# Swapping residues in a minibinder against a YCII-related protein

The target was a YCII-related domain-containing protein from Bacteroidota: MPHYMLKLVPCRPSFAQDMTDAERAVMMEHIAYWKPYLEDGTMIVFGPVADPAGAYGLGIVAVDSEEQAKQLMADDPASKINTYEYYPMRAVTKG

The starting binder had 85 residues: SSPKEKARNTPLDFFAEQAENLIQQLRQAESMEMLALLRNYYPWIKGNVEFLEKKGYDPEKVRRLYEQLAEIEREIERAERRLRQ

The predicted pose of the binder on its target:
């Protein structure tokens, strides 16, 4: 099963420190959106990375196609306010 | 508790785990550089806990989260003292 690394880039560098209430509500929906995918194995792991060059969200998905990865990102409520980048990934998983 | 009530409390459980993991990492930090990276997560956790409190999530879980936030602050101070020697 192919894997893709998903990178959710915040709309501003200070996003994690100064989110508005509306933005926090979207990010709570974002967490809830991925939860069933964690449970069925589509999402391997996701969470924030505190990179000093700019914090971002990381996710690793196991899907059958690039089109499926794109659809998962498009359906994520966070796409309304933050921008996804994605890259093919060769993953070794615990199985 | 009911399935609807447990689902409503899932964000609180998520941040409780994040806070506990951060506390563990702060206790183990071996450099000022690592401490600086770890402390960057505190405003993110704190802001989300305050938001969840405002939205009316389970007050007992919110209270426990505020206790964890206070422990994070103490562990940052302890790590600063430990690493500046």
């Amino acid at each position: 099963m192919p894997h893709y690394m998903l990178k959710l880039v915040p709309c501003r560098p200070s996003f994690a420190q100064d989110m508005t209430d509306a933005e926090r509500a979207v990010m709570m929906e974002h967490i809830a959106y991925w939860k069933p995918y964690l449970e069925d194995g589509t999402m391997i792991v996701f969470g924030p990375v505190a990179d000093p060059a700019g914090a971002y969200g990381l996710g690793i998905v196991a899907v059958d196609s690039e089109e499926q990865a794109k659809q998962l990102m498009a359906d994520d409520p966070a796409s309304k306010i933050n921008t996804y980048e994605y890259y093919p990934m060769r993953a070794v998983t615990k199985g | 508790s009911s399935p609807k009530e447990k689902a409503r409390n899932t964000p609180l459980d998520f941040f409780a785990e994040q806070a506990e993991n951060l506390i563990q990492q702060l206790r183990q930090a071996e450099s000022m550089e690592m401490l600086a990276l770890l402390r960057n997560y505190y405003p993110w956790i704190k802001g989300n806990v305050e938001f969840l409190e405002k939205k009316g999530y389970d007050p007992e879980k919110v209270r426990r989260l505020y206790e964890q936030l206070a422990e994070i602050e103490r562990e940052i101070e302890r790590a600063e003292r430990r690493l500046r020697q």

The site combined a helical face of the target, where Met28, Ile31 and Ala32 lay between charged Asp21, Arg24 and Lys35, with a strand and loop running from Phe46 to Pro52. Target Ala16, Gln17 and Met19 formed a further patch. The binder approached with its first and second helices.

All structures and outcomes here were computed, and none came from an experiment. Each design was built on the best so far, called the template, and compared with it. Swaps always refer to the binder.

## K6E, Y41L and N48S

Binder Lys6 had no lasting contact. In the second helix, Tyr41 lay against target Pro48 and Ala50 and hydrogen-bonded to their backbone, while Asn48 hydrogen-bonded to target Arg24 and touched Met28. Together the swaps greatly strengthened predicted binding, and all three entered the template.

Leu41 kept the packing without the hydrogen bonds, Ser48 only grazed its neighbours, and Glu6 made no steady contact. Binder Trp44 gained target Met19, so smaller side chains may have let the helix settle better.

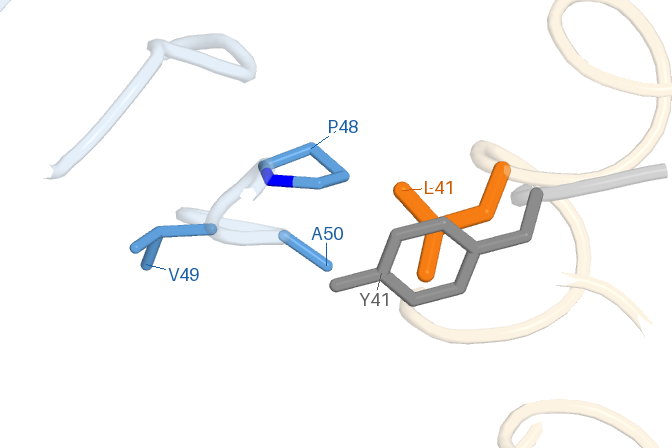
Y41L beside target Pro48, Val49 and Ala50, with the old side chain gray, the new one orange and target residues blue. The close-ups each come from a single predicted structure, whose polar contacts are dashed; the text follows the consensus of the predictions, so the two can differ.

## T10I

Thr10, in the binder's first helix, touched only target Lys35. The binder with T10I was predicted to outbind the template, and replaced it.

Ile10 reached target Ile31 and Ala32 as well as Lys35. Trading a hydroxyl for more hydrocarbon probably suited this nonpolar patch.

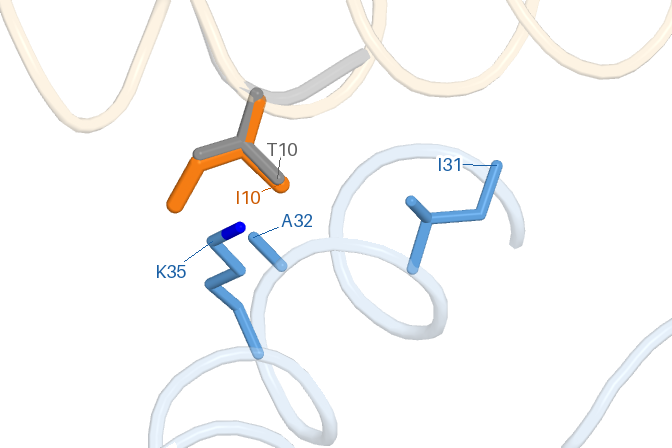
T10I beside target Ile31, Ala32 and Lys35.

## K4E, P11T and L52M

Binder Lys4 had no steady partner, while Pro11 and Leu52 both rested on target Met28. The swaps were predicted to roughly preserve affinity, and the template stayed.

Thr11 and Met52 still met target Met28. Thr11 picked up target Ile31 as binder Ile10 lost it, perhaps an even trade, though opposing effects could also have cancelled.

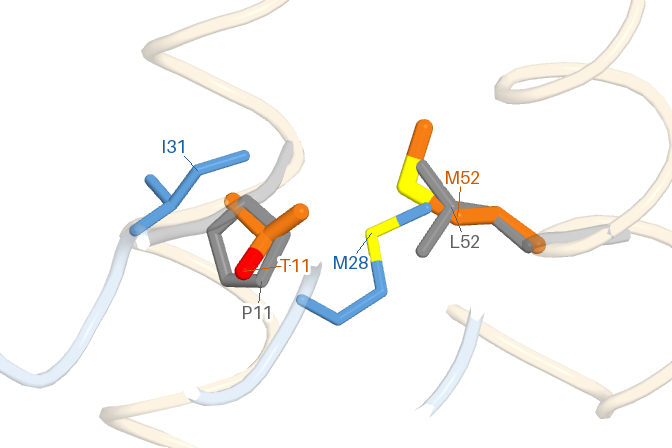
P11T and L52M beside target Met28 and Ile31.

## W44F, S48Y and K54R

Binder Trp44 lay on target Ala16 and Pro48, Ser48 brushed target Arg24 and Met28, and Lys54 formed a salt bridge with target Asp21. Computationally, this design bound far less favorably than the template.

Phe44 kept both partners, and Tyr48 pressed against target Met19, Met27 and Met28. Arg54 retained the bridge but sat near the like charge of target Arg24. Crowding or repulsion could have caused the loss.

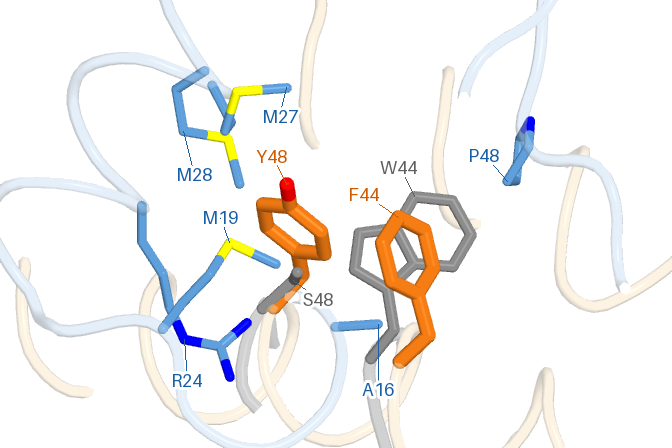
W44F and S48Y among target Ala16, Met19, Arg24, Met27, Met28 and Pro48.

## L41D, S48Q and F51R

Binder Leu41 covered target Pro48 and Ala50, Ser48 made only light contact, and Phe51 spanned target Asp21, Arg24, Ala25 and Met28. The bottom line was much poorer predicted binding.

The binder could not be placed reliably, so its new contacts were unknown. Putting charges at two hydrophobic packing positions was a plausible cause.

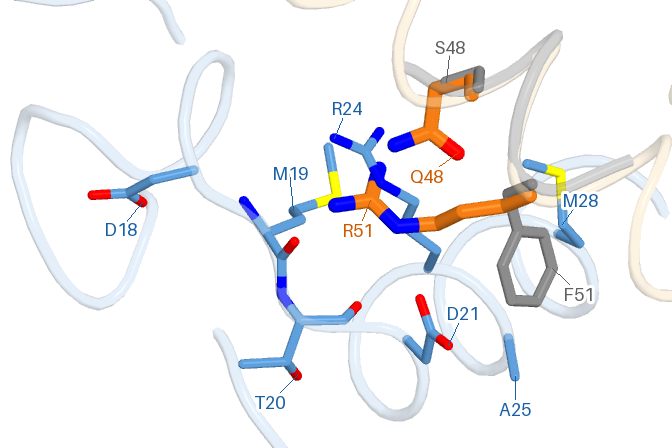
F51R and S48Q, laid onto the template's pose, near target Asp21, Arg24, Ala25 and Met28.

## P11T

Binder Pro11, which sat on target Met28, was now swapped alone. P11T weakened predicted binding.

Thr11 still touched Met28, but binder Ile10 lost target Ile31 and Ala32. Proline restricts the backbone and may have helped position its neighbour.

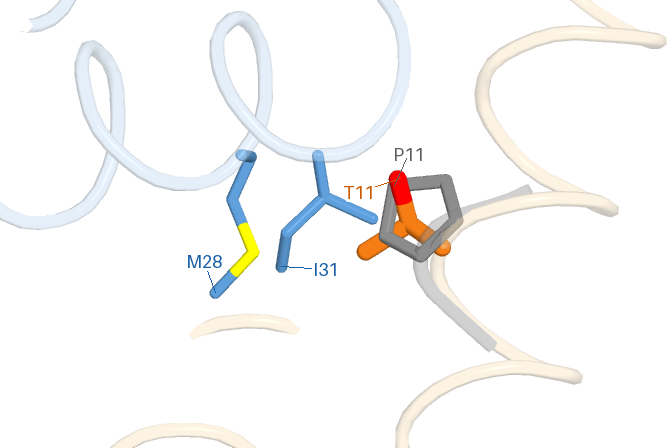
P11T beside target Met28 and Ile31.

## A7M

Ala7, in the binder's first helix, had no consistent target contact. The binder with A7M roughly matched the template in the prediction and was not kept.

Met7 merely skimmed target Ala32, apparently too lightly to matter.

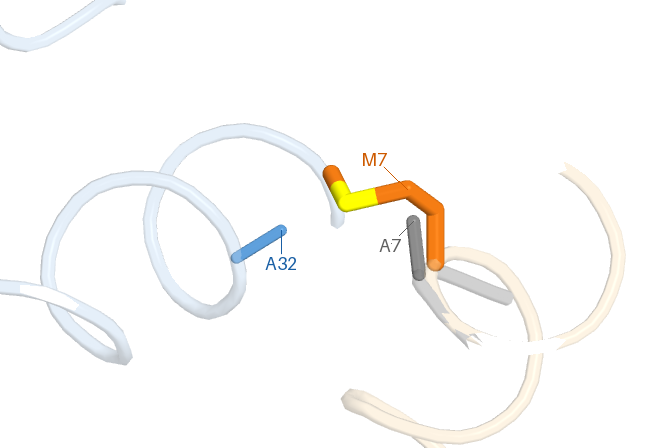
A7M beside target Ala32.

## P11M and L37Q

Binder Pro11 touched target Met28, and Leu37 touched target Pro52. Compared with the template, the pair was predicted to reduce affinity sharply.

Met11 spread onto target Ile31 and Ala32, both of which binder Ile10 lost. Gln37 still met Pro52, but with a polar side chain. Either displacing Ile10 or making the loop contact less hydrophobic might have been responsible.

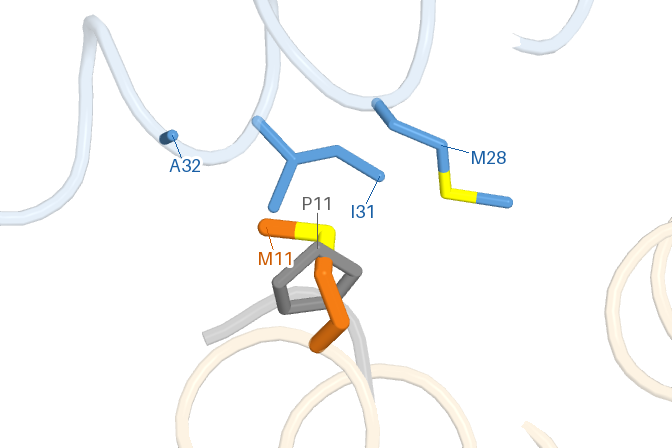
P11M beside target Met28, Ile31 and Ala32.

## A7M, N21Q and N40D

Binder Ala7 and Asn21 lacked steady partners, and Asn40 made a backbone hydrogen bond with target Gln17. Computationally, this design bound more favorably than the template, and all three swaps were carried forward.

Met7 grazed target Ala32, Gln21 found no partner, and Asp40 kept the hydrogen bond. These contacts did not explain the gain, although A7M's neutral result alone pointed toward the other swaps or the combination.

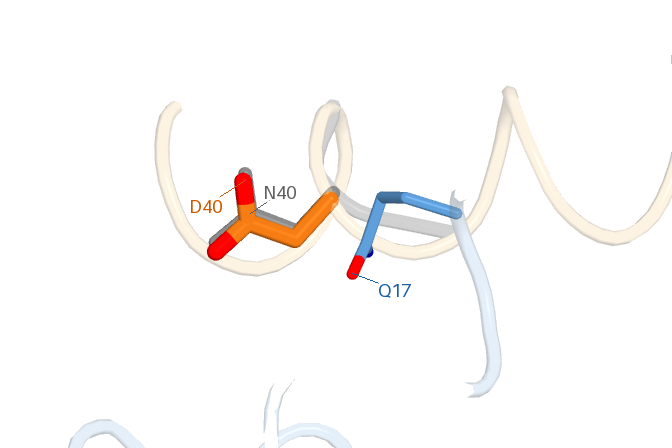
N40D beside target Gln17.

## R39Q and L52M

In the binder's second helix, Arg39 had no lasting contact and Leu52 leaned on target Met28. The result was improved predicted binding, and this design became the template.

Met52 kept the same partner and Gln39 gained none. Flexible methionine may have fitted better, or shedding a positive charge may have helped, but neither swap was tried alone.

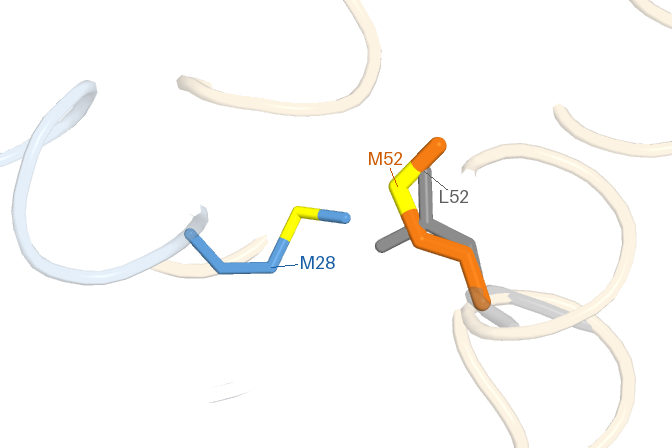
L52M beside target Met28.

## G47W, S48W and F51V

Binder Gly47 and Ser48 both brushed target Arg24, with Ser48 also near Met28, while Phe51 lay across that target helix. The swaps greatly weakened predicted binding.

No dependable arrangement of the complex emerged. Two tryptophans probably needed more room than the site offered, and valine could hardly cover the same surface as a phenyl ring.

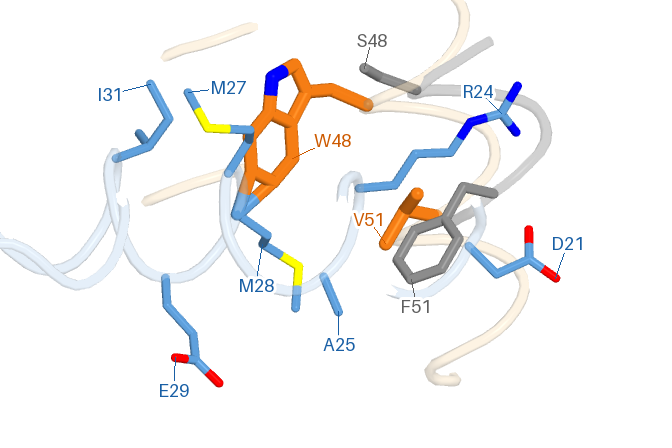
F51V and S48W near target Asp21, Arg24, Ala25, Met27, Met28 and Ile31.

## I10Q, P43W and S48F

Binder Ile10 contacted target Ile31, Ala32 and Lys35, Pro43 rested on target Gln17, and Ser48 skimmed target Arg24 and Met28. The modelled binder underperformed the template by a wide margin.

Gln10 kept only Lys35, Trp43 had no steady partner, and Phe48 pushed against target Met19, Arg24, Met27 and Met28. The backbone hydrogen bonds from binder Asp40 to target Gln17 and from binder Trp44 to target Ala16 disappeared. Bulk at position 48 may have shifted the helix, gaining local contacts at the expense of others.

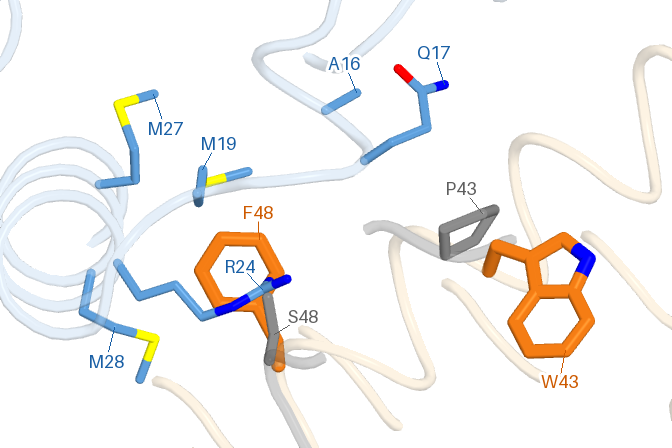
S48F and P43W among target Ala16, Gln17, Met19, Arg24, Met27 and Met28.

## G47M and S48A

Binder Gly47 and Ser48 made only glancing contact around target Arg24. These swaps were predicted to reduce affinity substantially.

Ala48 hardly reached target Met28, while Met47 lay against target Gln17, Asp18, Met19 and Arg24. Both backbone hydrogen bonds were lost again, suggesting that methionine acted as a wedge, though removing the serine hydroxyl could also have mattered.

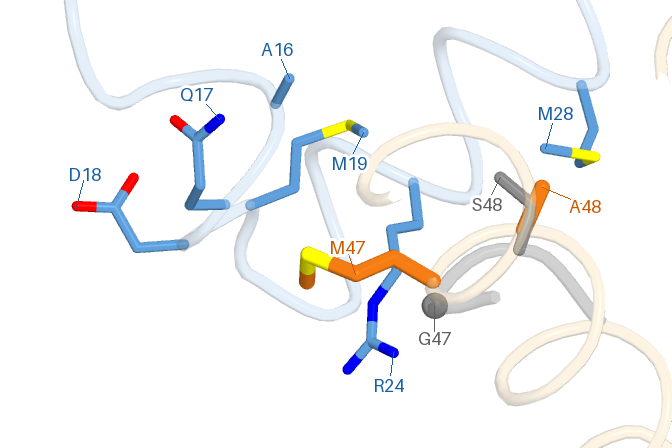
G47M and S48A among target Ala16, Gln17, Asp18, Met19, Arg24 and Met28.

## P11E and Q18H

In the binder's first helix, Pro11 met target Met28 and Gln18 met target Pro48. In the computation, this design bound much less favorably than the template.

Both new residues kept those partners, but binder Ile10 lost target Ile31, and the hydrogen bonds to target Ala16 and Gln17 vanished. A carboxylate beside nonpolar Met28 was probably costly, although His18 could have contributed.

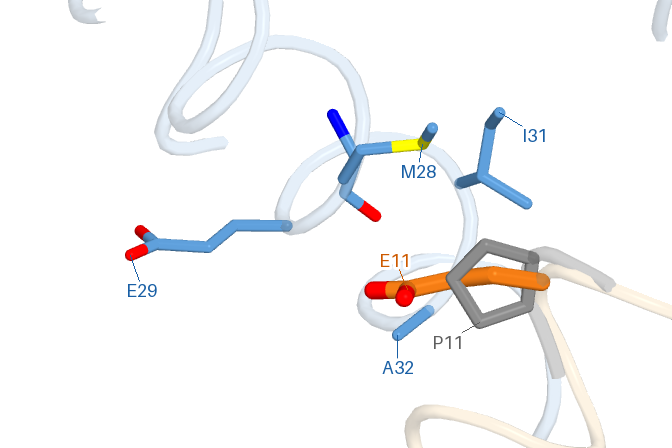
P11E beside target Met28, Glu29, Ile31 and Ala32.

## I10E, P11I and P43T

Binder Ile10 covered target Ile31, Ala32 and Lys35, while Pro11 and Pro43 touched target Met28 and Gln17, respectively. The net effect was poorer predicted binding.

Glu10 kept only Lys35 and came near target Glu39, so lost packing and repulsion were likely costs. Ile11 added target Ala32 and Thr43 stayed on Gln17, but both backbone hydrogen bonds were gone.

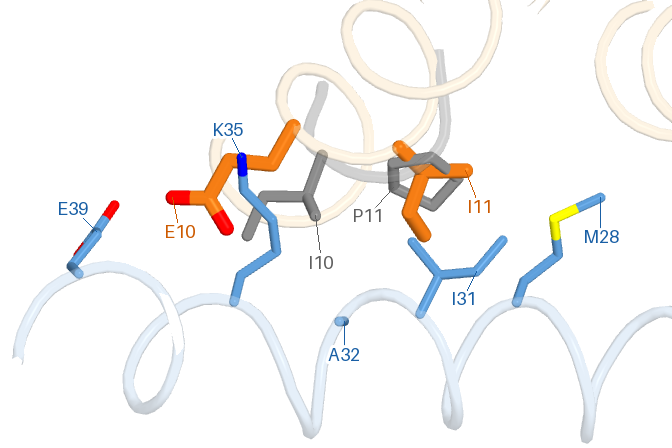
I10E and P11I beside target Met28, Ile31, Ala32, Lys35 and Glu39.

## M7A, N9D and P11V

Binder Met7 grazed target Ala32, Asn9 had no regular partner, and Pro11 sat on target Met28. The swaps left predicted binding about unchanged and were not adopted.

Val11 touched target Met28 and Ile31, while binder Ile10 lost Ile31 and binder Met52 lost Met28. A compact nonpolar residue may have made up for the packing it displaced.

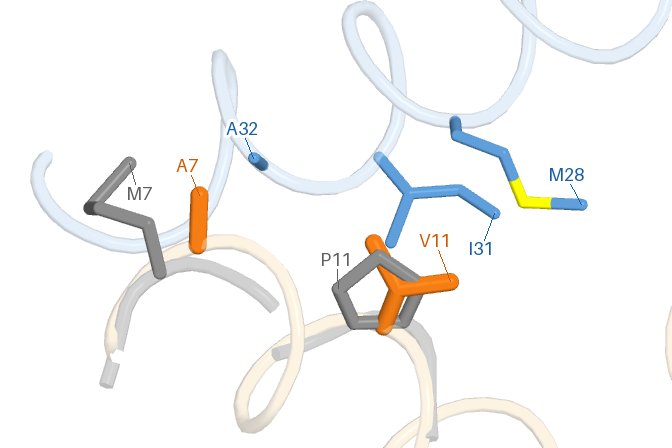
P11V and M7A beside target Met28, Ile31 and Ala32.

## S48G and F51L

Binder Ser48 lightly touched target Arg24 and Met28, and Phe51 covered both, along with target Asp21 and Ala25. The binder with these swaps was predicted to fall far short of the template.

Gly48 kept the light contacts, but Leu51 missed Ala25, and binder Phe15 lost Met28. Leucine may have been a poor substitute for the broad ring, or glycine may have loosened the helix.

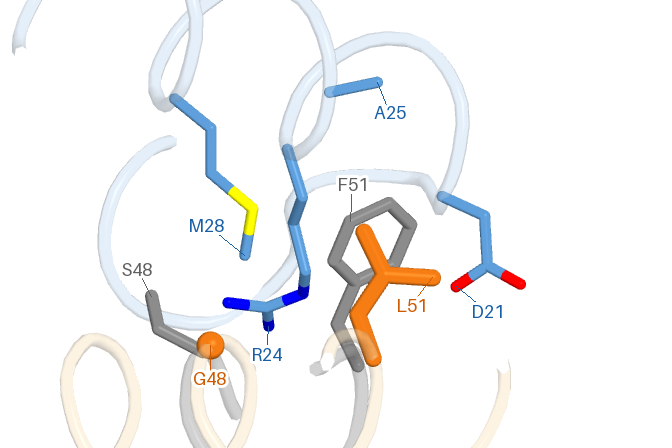
F51L and S48G beside target Asp21, Arg24, Ala25 and Met28.

## F14Y and L41H

Binder Phe14 lay against target Ile31 and Phe46, and Leu41 against target Pro48 and Ala50. The pair was predicted to leave affinity about level, so the template stood.

Tyr14 kept its partners, and His41 added target Val49 and a hydrogen bond to the Ala50 backbone. Binder Trp44 exchanged target Ala16 and Pro48 for Met27 and Ile31, so gains and losses may have balanced.

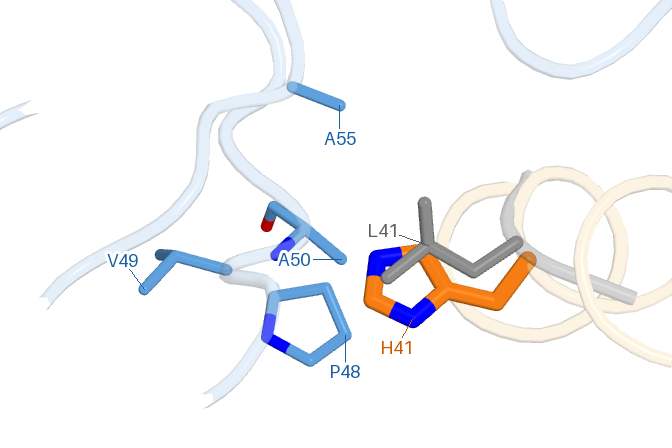
L41H beside target Pro48, Val49, Ala50 and Ala55.

## The final design and what the target favors

The best design overall was the template reached with R39Q and L52M: SSPKEEMRNIPLDFFAEQAEQLIQQLRQAESMEMLALLQDLYPWIKGSVEFMEKKGYDPEKVRRLYEQLAEIEREIERAERRLRQ

It carried K6E, A7M, T10I, N21Q, R39Q, N40D, Y41L, N48S and L52M, and was predicted to bind far better than the starting binder, with a confidently modelled interface.

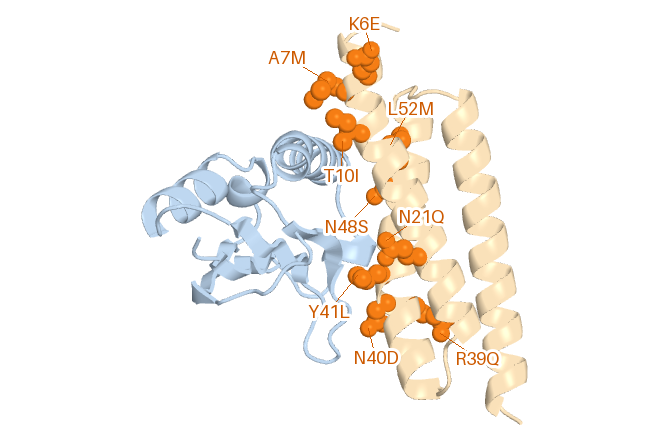
The final complex, with the target pale blue, the binder pale orange and side chains that differ from the start as orange spheres.

The predictions favored hydrophobic cover for target Met28, Ile31 and Ala32, supplied by binder Ile10, Pro11, Phe14, Phe15, Phe51 and Met52. Isoleucine at position 10 was the only gain traced to a single swap. Position 11 preferred proline to threonine, with valine tolerated in combination, and every design that replaced Phe51 fared much worse, though always alongside other swaps.

Along the target's strand and loop, the favored design placed leucines at binder positions 37 and 41, with histidine at 41 tolerated alongside Tyr14. It also kept Trp44 and Asp40 hydrogen-bonded to target Ala16 and Gln17, and Lys54 paired with target Asp21.

The predictions disfavored designs with charges at binder positions 10, 11, 41 or 51, or with bulk at 47 and 48. There they favored Gly47 and Ser48, probably because these left room for the rest of the helix to lie against the target.